# Substitutions in a minibinder against 5-methylcytosine-specific restriction enzyme A

The target was 5-methylcytosine-specific restriction enzyme A from Comamonadaceae, possibly a single domain of it.

Target sequence: MTGRRLQKARAELFARDPLCAECKRHGRVTLATQRDHIVPLEEGGADDDANVQGLCRDCHDTKSQAERERGQRRARGGGWAGYMEGG

Starting binder sequence: QSLREQLAEATLEVMEEFASPEKAREYKRKARKIIRKAEREELPSSSKREKARVQLRMLAEIRELVRGNPKLARIIAEMMDIVRAIGASQ

Predicted structure:
Amino acid sequence: MTGRRLQKARAELFARDPLCAECKRHGRVTLATQRDHIVPLEEGGADDDANVQGLCRDCHDTKSQAERERGQRRARGGGWAGYMEGG
Amino acid sequence: QSLREQLAEATLEVMEEFASPEKAREYKRKARKIIRKAEREELPSSSKREKARVQLRMLAEIRELVRGNPKLARIIAEMMDIVRAIGASQ
């Protein structure tokens, strides 16, 4: 998803719910500024509304770092003894 | 940063985002008076339930202030639901 379609998708997401989903789970109130796939596409997540949330910058950065680390472990191939575990 | 401060900050931010510049300035000016009143009412020693009551009163006043802007009213209502959920978790 690119350009004008991405901007429209972001606007629709934030119009629906302008608050950071992760902050809400922890009893905090912060505006969402980032469109985020709940399950990353590279981990099998769908690119649809059911798999999208709004996050603030900090929550998005934290989640992205964890996803990057998991991806690096997968790329190494041999480090994951339990690759079938779904984790 | 306390939940009341988070609510206050988010309120001022959404007013800027979802109202015209002129309305946002008016809303924010009036909202700051409401926020200052809530700050005086919420004591550090207050229970979570007492803090929720002050926070809900603050948000109810803000919701009335922005009633002419359905988007803002909806966002304030969501914040009230969050406060209710937090207060109930005790």

All structures and binding effects were computed with a model, not measured.

## Trial 1: Met79→Ile and Ile86→Thr

Our model estimated that these substitutions greatly diminished binding. On the binder's fourth helix, Met79 had rested against target Leu19, and Ile86 against target Gly27. The variant could not be placed reliably on the target, so its contacts offered no explanation, and neither substitution could be blamed alone. The starting sequence remained the working design.

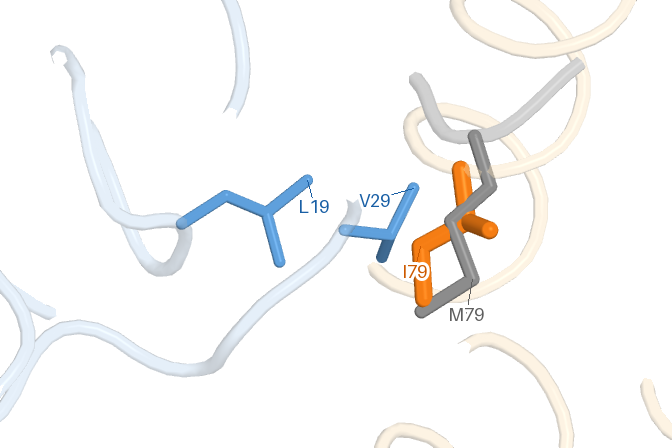
Met79→Ile near target Leu19 and Val29, with the old side chain in gray, the new one in orange and target residues in blue. Each close-up shows one of several predicted models, with close polar atoms joined by dashes; the text counts only contacts that most of the models share.

## Trial 2: Glu78→Ile

With Glu78→Ile, the binder was predicted to bind far less avidly. Glu78, on helix 4, had formed a salt bridge with target Lys24 and packed against target Leu19, despite lying near the like charge of target Asp17. No dependable binding position emerged for the variant. Isoleucine cannot pair with lysine, which suggested that the salt bridge outweighed any repulsion. Glu78 was retained.

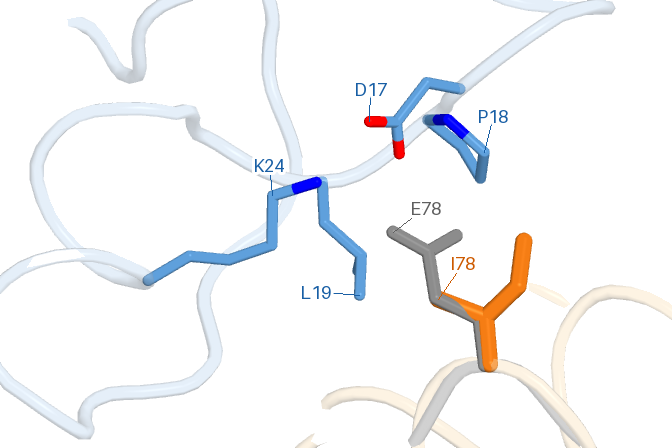
Glu78→Ile, laid onto the earlier design's pose, with target Asp17, Pro18, Leu19 and Lys24.

## Trial 3: Ile75→Val and Ile86→Asn

Applied to this binder, the pair was predicted to be beneficial for binding. On helix 4, the smaller Val75 preserved the contact with target Pro18. Asn86 still lay against target Gly27 and added a hydrogen bond to its backbone, which an isoleucine side chain cannot do. Binder Ile82 also gained contact with that glycine. A closer fit to this loop may have helped, although neither substitution was isolated. Both entered the working design.

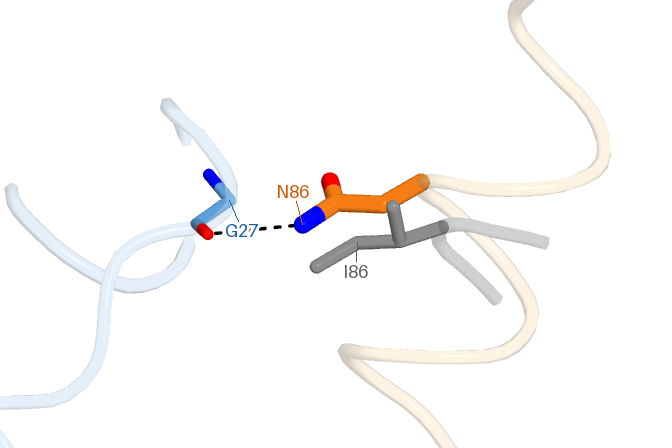
Ile86→Asn beside target Gly27.

## Trial 4: Lys71→Arg and Glu78→His

By the model's reckoning, this variant was a much weaker binder than the working design. Arg71, on helix 4, only grazed target Ala15, as lysine had. His78 lost the salt bridge to target Lys24 and merely brushed target Arg16, Asp17 and Leu19. Histidine is mostly neutral, so the missing negative charge was a plausible cause, consistent with trial 2. Neither substitution was kept.

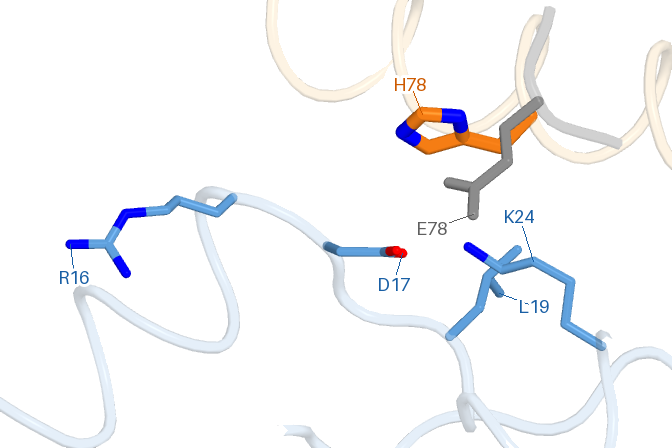
Glu78→His with target Arg16, Asp17, Leu19 and Lys24.

## Trial 5: Gln6→Lys

For Gln6→Lys, the predicted binding verdict was unfavorable. Gln6, on helix 1, had packed against target Val29 and hydrogen-bonded to its backbone, whereas lysine made only marginal contact there. Loops often leave backbone groups exposed, and glutamine's amide, which can both donate and accept hydrogen bonds, probably suited them better than a charged amine. Gln6 stayed.

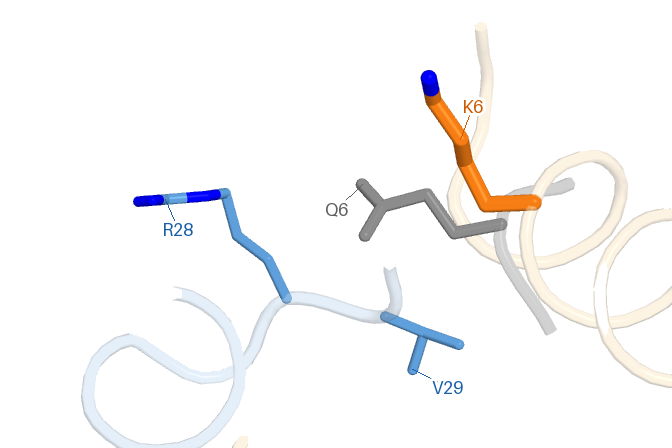
Gln6→Lys near target Arg28 and Val29.

## Trial 6: Glu78→Gly and Ile82→Val

Our model estimated that this pair diminished binding. Gly78 had no side chain to reach target Leu19 or Lys24, while Val82, a helical turn away, kept isoleucine's contacts with target Lys24, Gly27 and Val29. Elsewhere, binder Leu3 gained contact with target Val29, and binder Asn86 lost its hydrogen bond. The missing salt bridge probably contributed, though the contacts did not clearly explain why the penalty was milder than in trial 2. The pair was dropped.

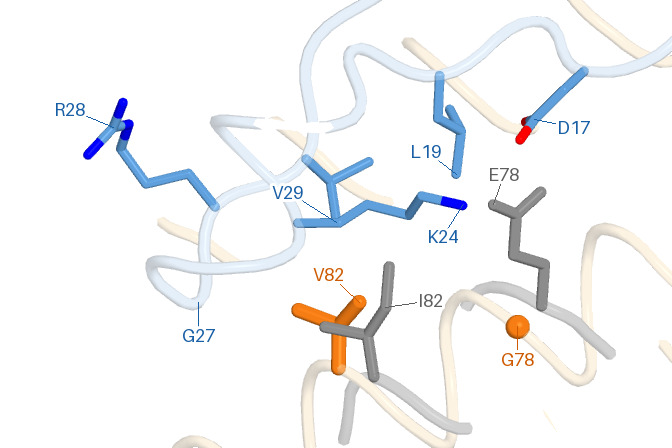
Glu78→Gly and Ile82→Val with target residues including Leu19, Lys24, Gly27 and Val29.

## Trial 7: Gln6→Leu and Val75→Leu

With these two leucines, the binder was expected to bind far less avidly. Gln6 had hydrogen-bonded to the backbone of target Val29, and Val75 had sat against target Pro18. The model found no convincing arrangement for the new complex. Leucine's side chain cannot supply that hydrogen bond, and its shape may have fitted poorly at position 75, but these possibilities could not be separated. The working design was unchanged.

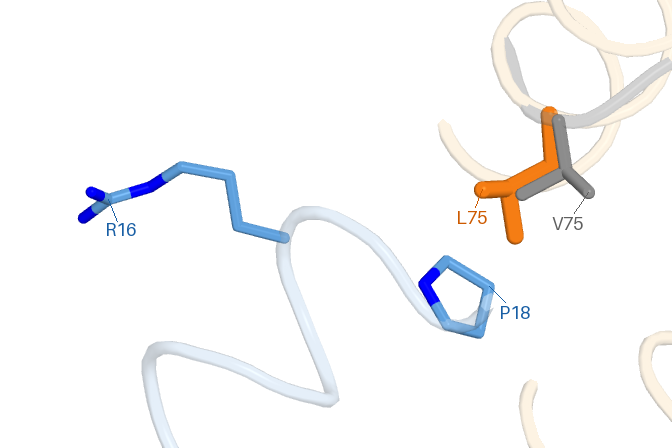
Val75→Leu, laid onto the earlier design's pose, with target Arg16 and Pro18.

## Trial 8: Glu13→Arg and Met79→Leu

Applied together, these substitutions were predicted to be highly detrimental to binding. Glu13, on helix 1, had leaned on target Leu31, while Met79 had contacted target Leu19 and Val29. The variant's placement was too uncertain to interpret. Either the charge reversal or the exchange of flexible methionine for a branched side chain could have been responsible. Neither was carried forward.

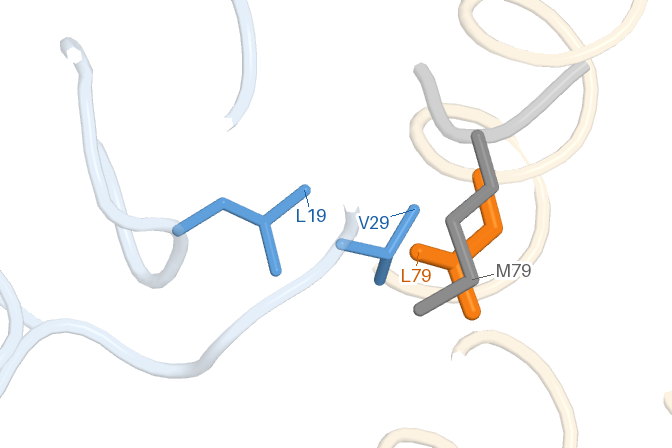
Met79→Leu with target Leu19 and Val29.

## Trial 9: Gln6→Trp and Glu78→Asp

By the model's reckoning, this variant bound much more weakly than the working design. It had no reliable bound structure, so only the old contacts offered clues. Bulky tryptophan replaced the amide that had bonded to the backbone of target Val29. Aspartate kept the negative charge but, being one carbon shorter, may have fallen short of target Lys24. Both substitutions were discarded.

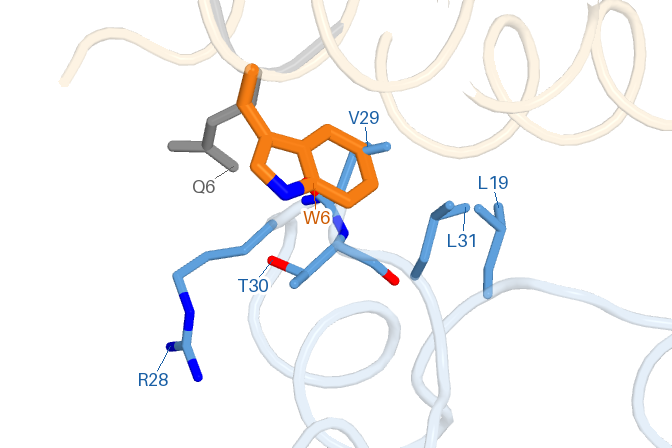
Gln6→Trp, laid onto the earlier design's pose, with target Leu19, Arg28, Val29, Thr30 and Leu31.

## Trial 10: Glu17→Met

For Glu17→Met, the computed binding verdict was favorable. Glu17, on helix 1, had made no lasting contact with the target, whereas methionine lightly touched target Phe14, Pro18 and Leu31. Binder Glu78 also no longer lay close to the like charge of target Asp17. A flexible, nonpolar side chain probably suited this hydrophobic patch better than a carboxylate, which is costly to remove from water. Met17 joined the working design.

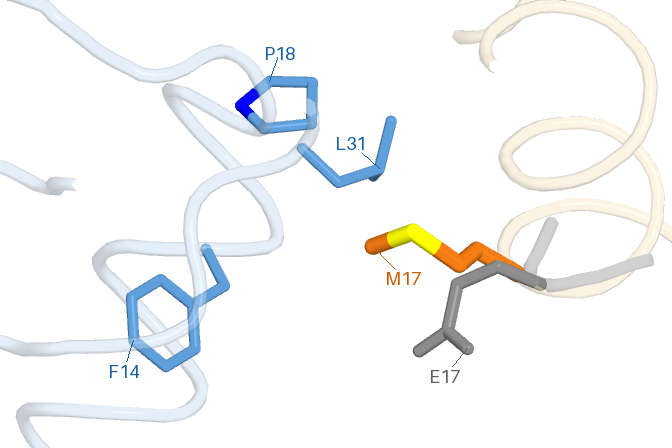
Glu17→Met with target Phe14, Pro18 and Leu31.

## Trial 11: Leu7→Ile and Ala73→Arg

Our model estimated that these substitutions left binding essentially unchanged. Ile7, on helix 1, met target Val29 as leucine had, and position 73, on helix 4, made no persistent target contact with either side chain. The simplest reading was that one site accepted a similar hydrophobic residue and the other lay outside the interface. Neither substitution was adopted.

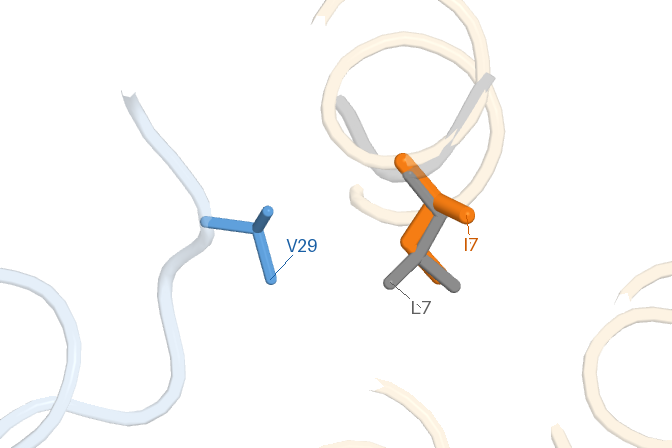
Leu7→Ile beside target Val29.

## Trial 12: Ala10→Ser and Glu78→Gln

With this pair, the binder was predicted to hold the target far less avidly. On helix 1, Ala10 had skimmed target Val29 and Leu31, and serine formed a hydrogen bond to that valine's backbone. Gln78, however, lay against target Pro18, giving up target Leu19 and the salt bridge to target Lys24. Binder Gln6, Phe18 and Asn86 also lost packing contacts. Because glutamine resembles glutamate in size, the result again pointed toward charge, though a cost from serine could not be excluded. Both were set aside.

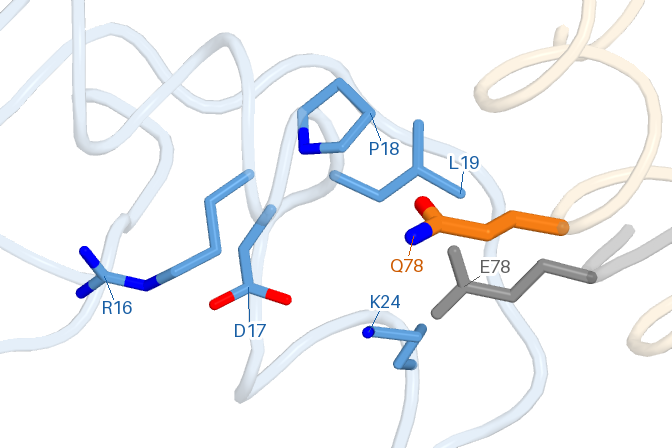
Glu78→Gln with target Arg16, Asp17, Pro18, Leu19 and Lys24.

## Trial 13: Lys28→Ile and Lys71→Glu

Applied to the working design, these substitutions were predicted to be about neutral for binding. Binder position 28, on helix 2, had no stable target contact before or after. Glu71 lost lysine's faint touch on target Ala15, while binder Arg74 gained a hydrogen bond to that alanine's backbone. Neither lysine appeared to contribute much, and the working design stayed as it was.

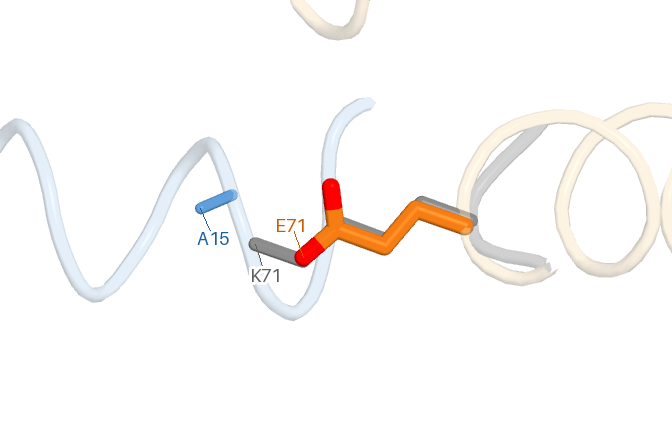
Lys71→Glu with target Ala15.

## Trial 14: Val75→Ile and Asn86→Val

By the model's reckoning, this variant was about as good a binder as the working design. Ile75 maintained the contact with target Pro18, and Val86 stayed against target Gly27 without asparagine's hydrogen bond. That bond may therefore have been dispensable, unless the two substitutions offset each other. The working design kept Val75 and Asn86.

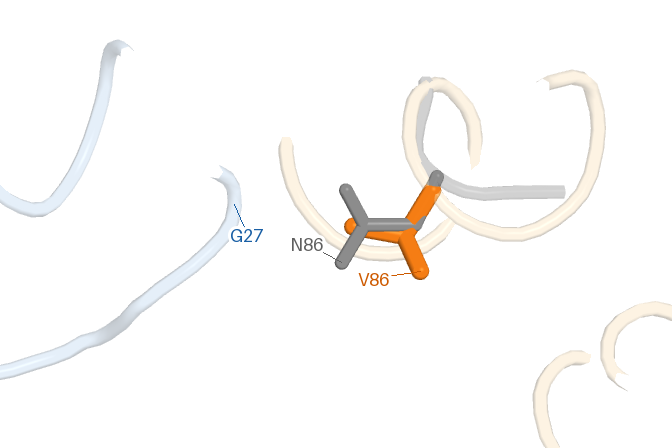
Asn86→Val beside target Gly27.

## Trial 15: Val14→Leu and Asn86→Val

For this pair, the modelled binding verdict was favorable. Val14, on helix 1, had scarcely reached target Pro18 and Leu31, but the longer leucine packed against both. Binder Val75 also gained contact with target Leu19, while Val86 again touched target Gly27 without a hydrogen bond. Since Asn86→Val had been part of a neutral pair in trial 14, fuller hydrophobic packing by Leu14 was the likelier explanation, although it was never tested alone. Both were carried forward.

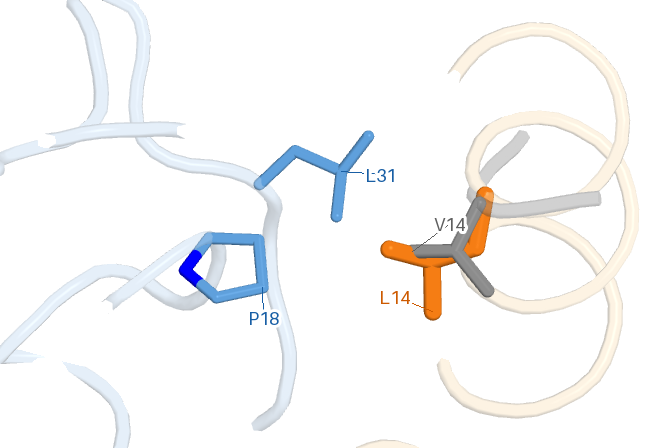
Val14→Leu with target Pro18 and Leu31.

## Trial 16: Lys71→Ile and Glu78→Trp

Our model estimated that these substitutions sharply diminished binding. Ile71, like lysine, only brushed target Ala15. Trp78 lay against target Arg16, Asp17 and Pro18 instead of engaging target Leu19 and Lys24, and the hydrogen bond from binder Arg74 shifted from the backbone of target Arg16 to that of Ala15. The large ring's contacts apparently could not replace the salt bridge. Neither substitution was kept.

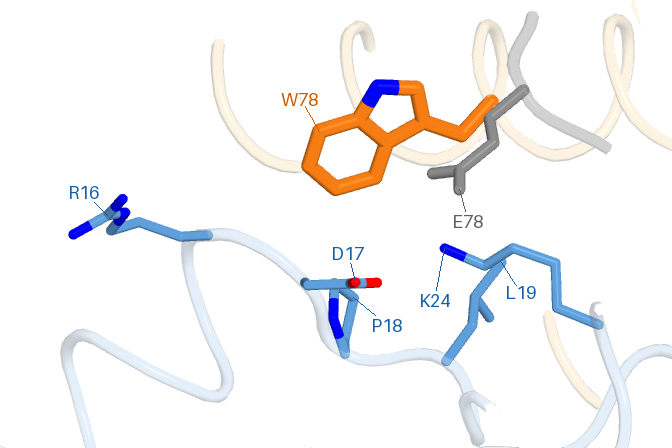
Glu78→Trp with target Arg16, Asp17, Pro18, Leu19 and Lys24.

## The final design

The best design overall came from trial 15 and was predicted to bind far better than the start. It differed from the starting sequence by Val14→Leu, Glu17→Met, Ile75→Val and Ile86→Val, and its interface was modelled with confidence.

Final binder sequence: QSLREQLAEATLELMEMFASPEKAREYKRKARKIIRKAEREELPSSSKREKARVQLRMLAEIRELVRGNPKLARVIAEMMDIVRAVGASQ

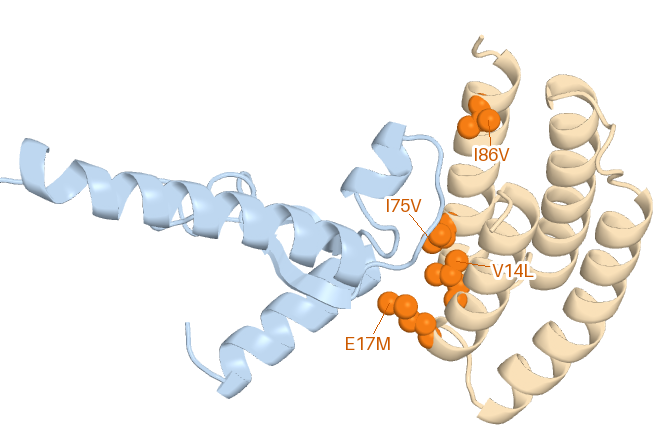
The final complex, with the target in pale blue, the binder in pale orange and side chains that differ from the start as orange spheres.

## What this target wants from a binder

Binder helices 1 and 4 carried the interface, mostly against target loops. The predictions favored glutamate at binder position 78, paired with target Lys24, and glutamine at position 6, hydrogen-bonded to the backbone of target Val29.

Around these, they favored nonpolar packing. Binder Leu14, Met17, Phe18 and Val75 gathered around target Pro18, while binder Leu3, Leu7, Met79 and Ile82 surrounded target Val29. Isoleucine appeared acceptable at binder positions 7 and 75, and either valine or asparagine at 86, facing target Gly27. Binder positions 28, 71 and 73 seemed to matter little.

The predictions argued against leaving glutamate at binder position 17, beside a hydrophobic patch, and more tentatively against replacing Met79 or Glu13, which were changed only in pairs. Above all, they disfavored replacing Gln6 or Glu78: every variant that did so was predicted to bind more weakly.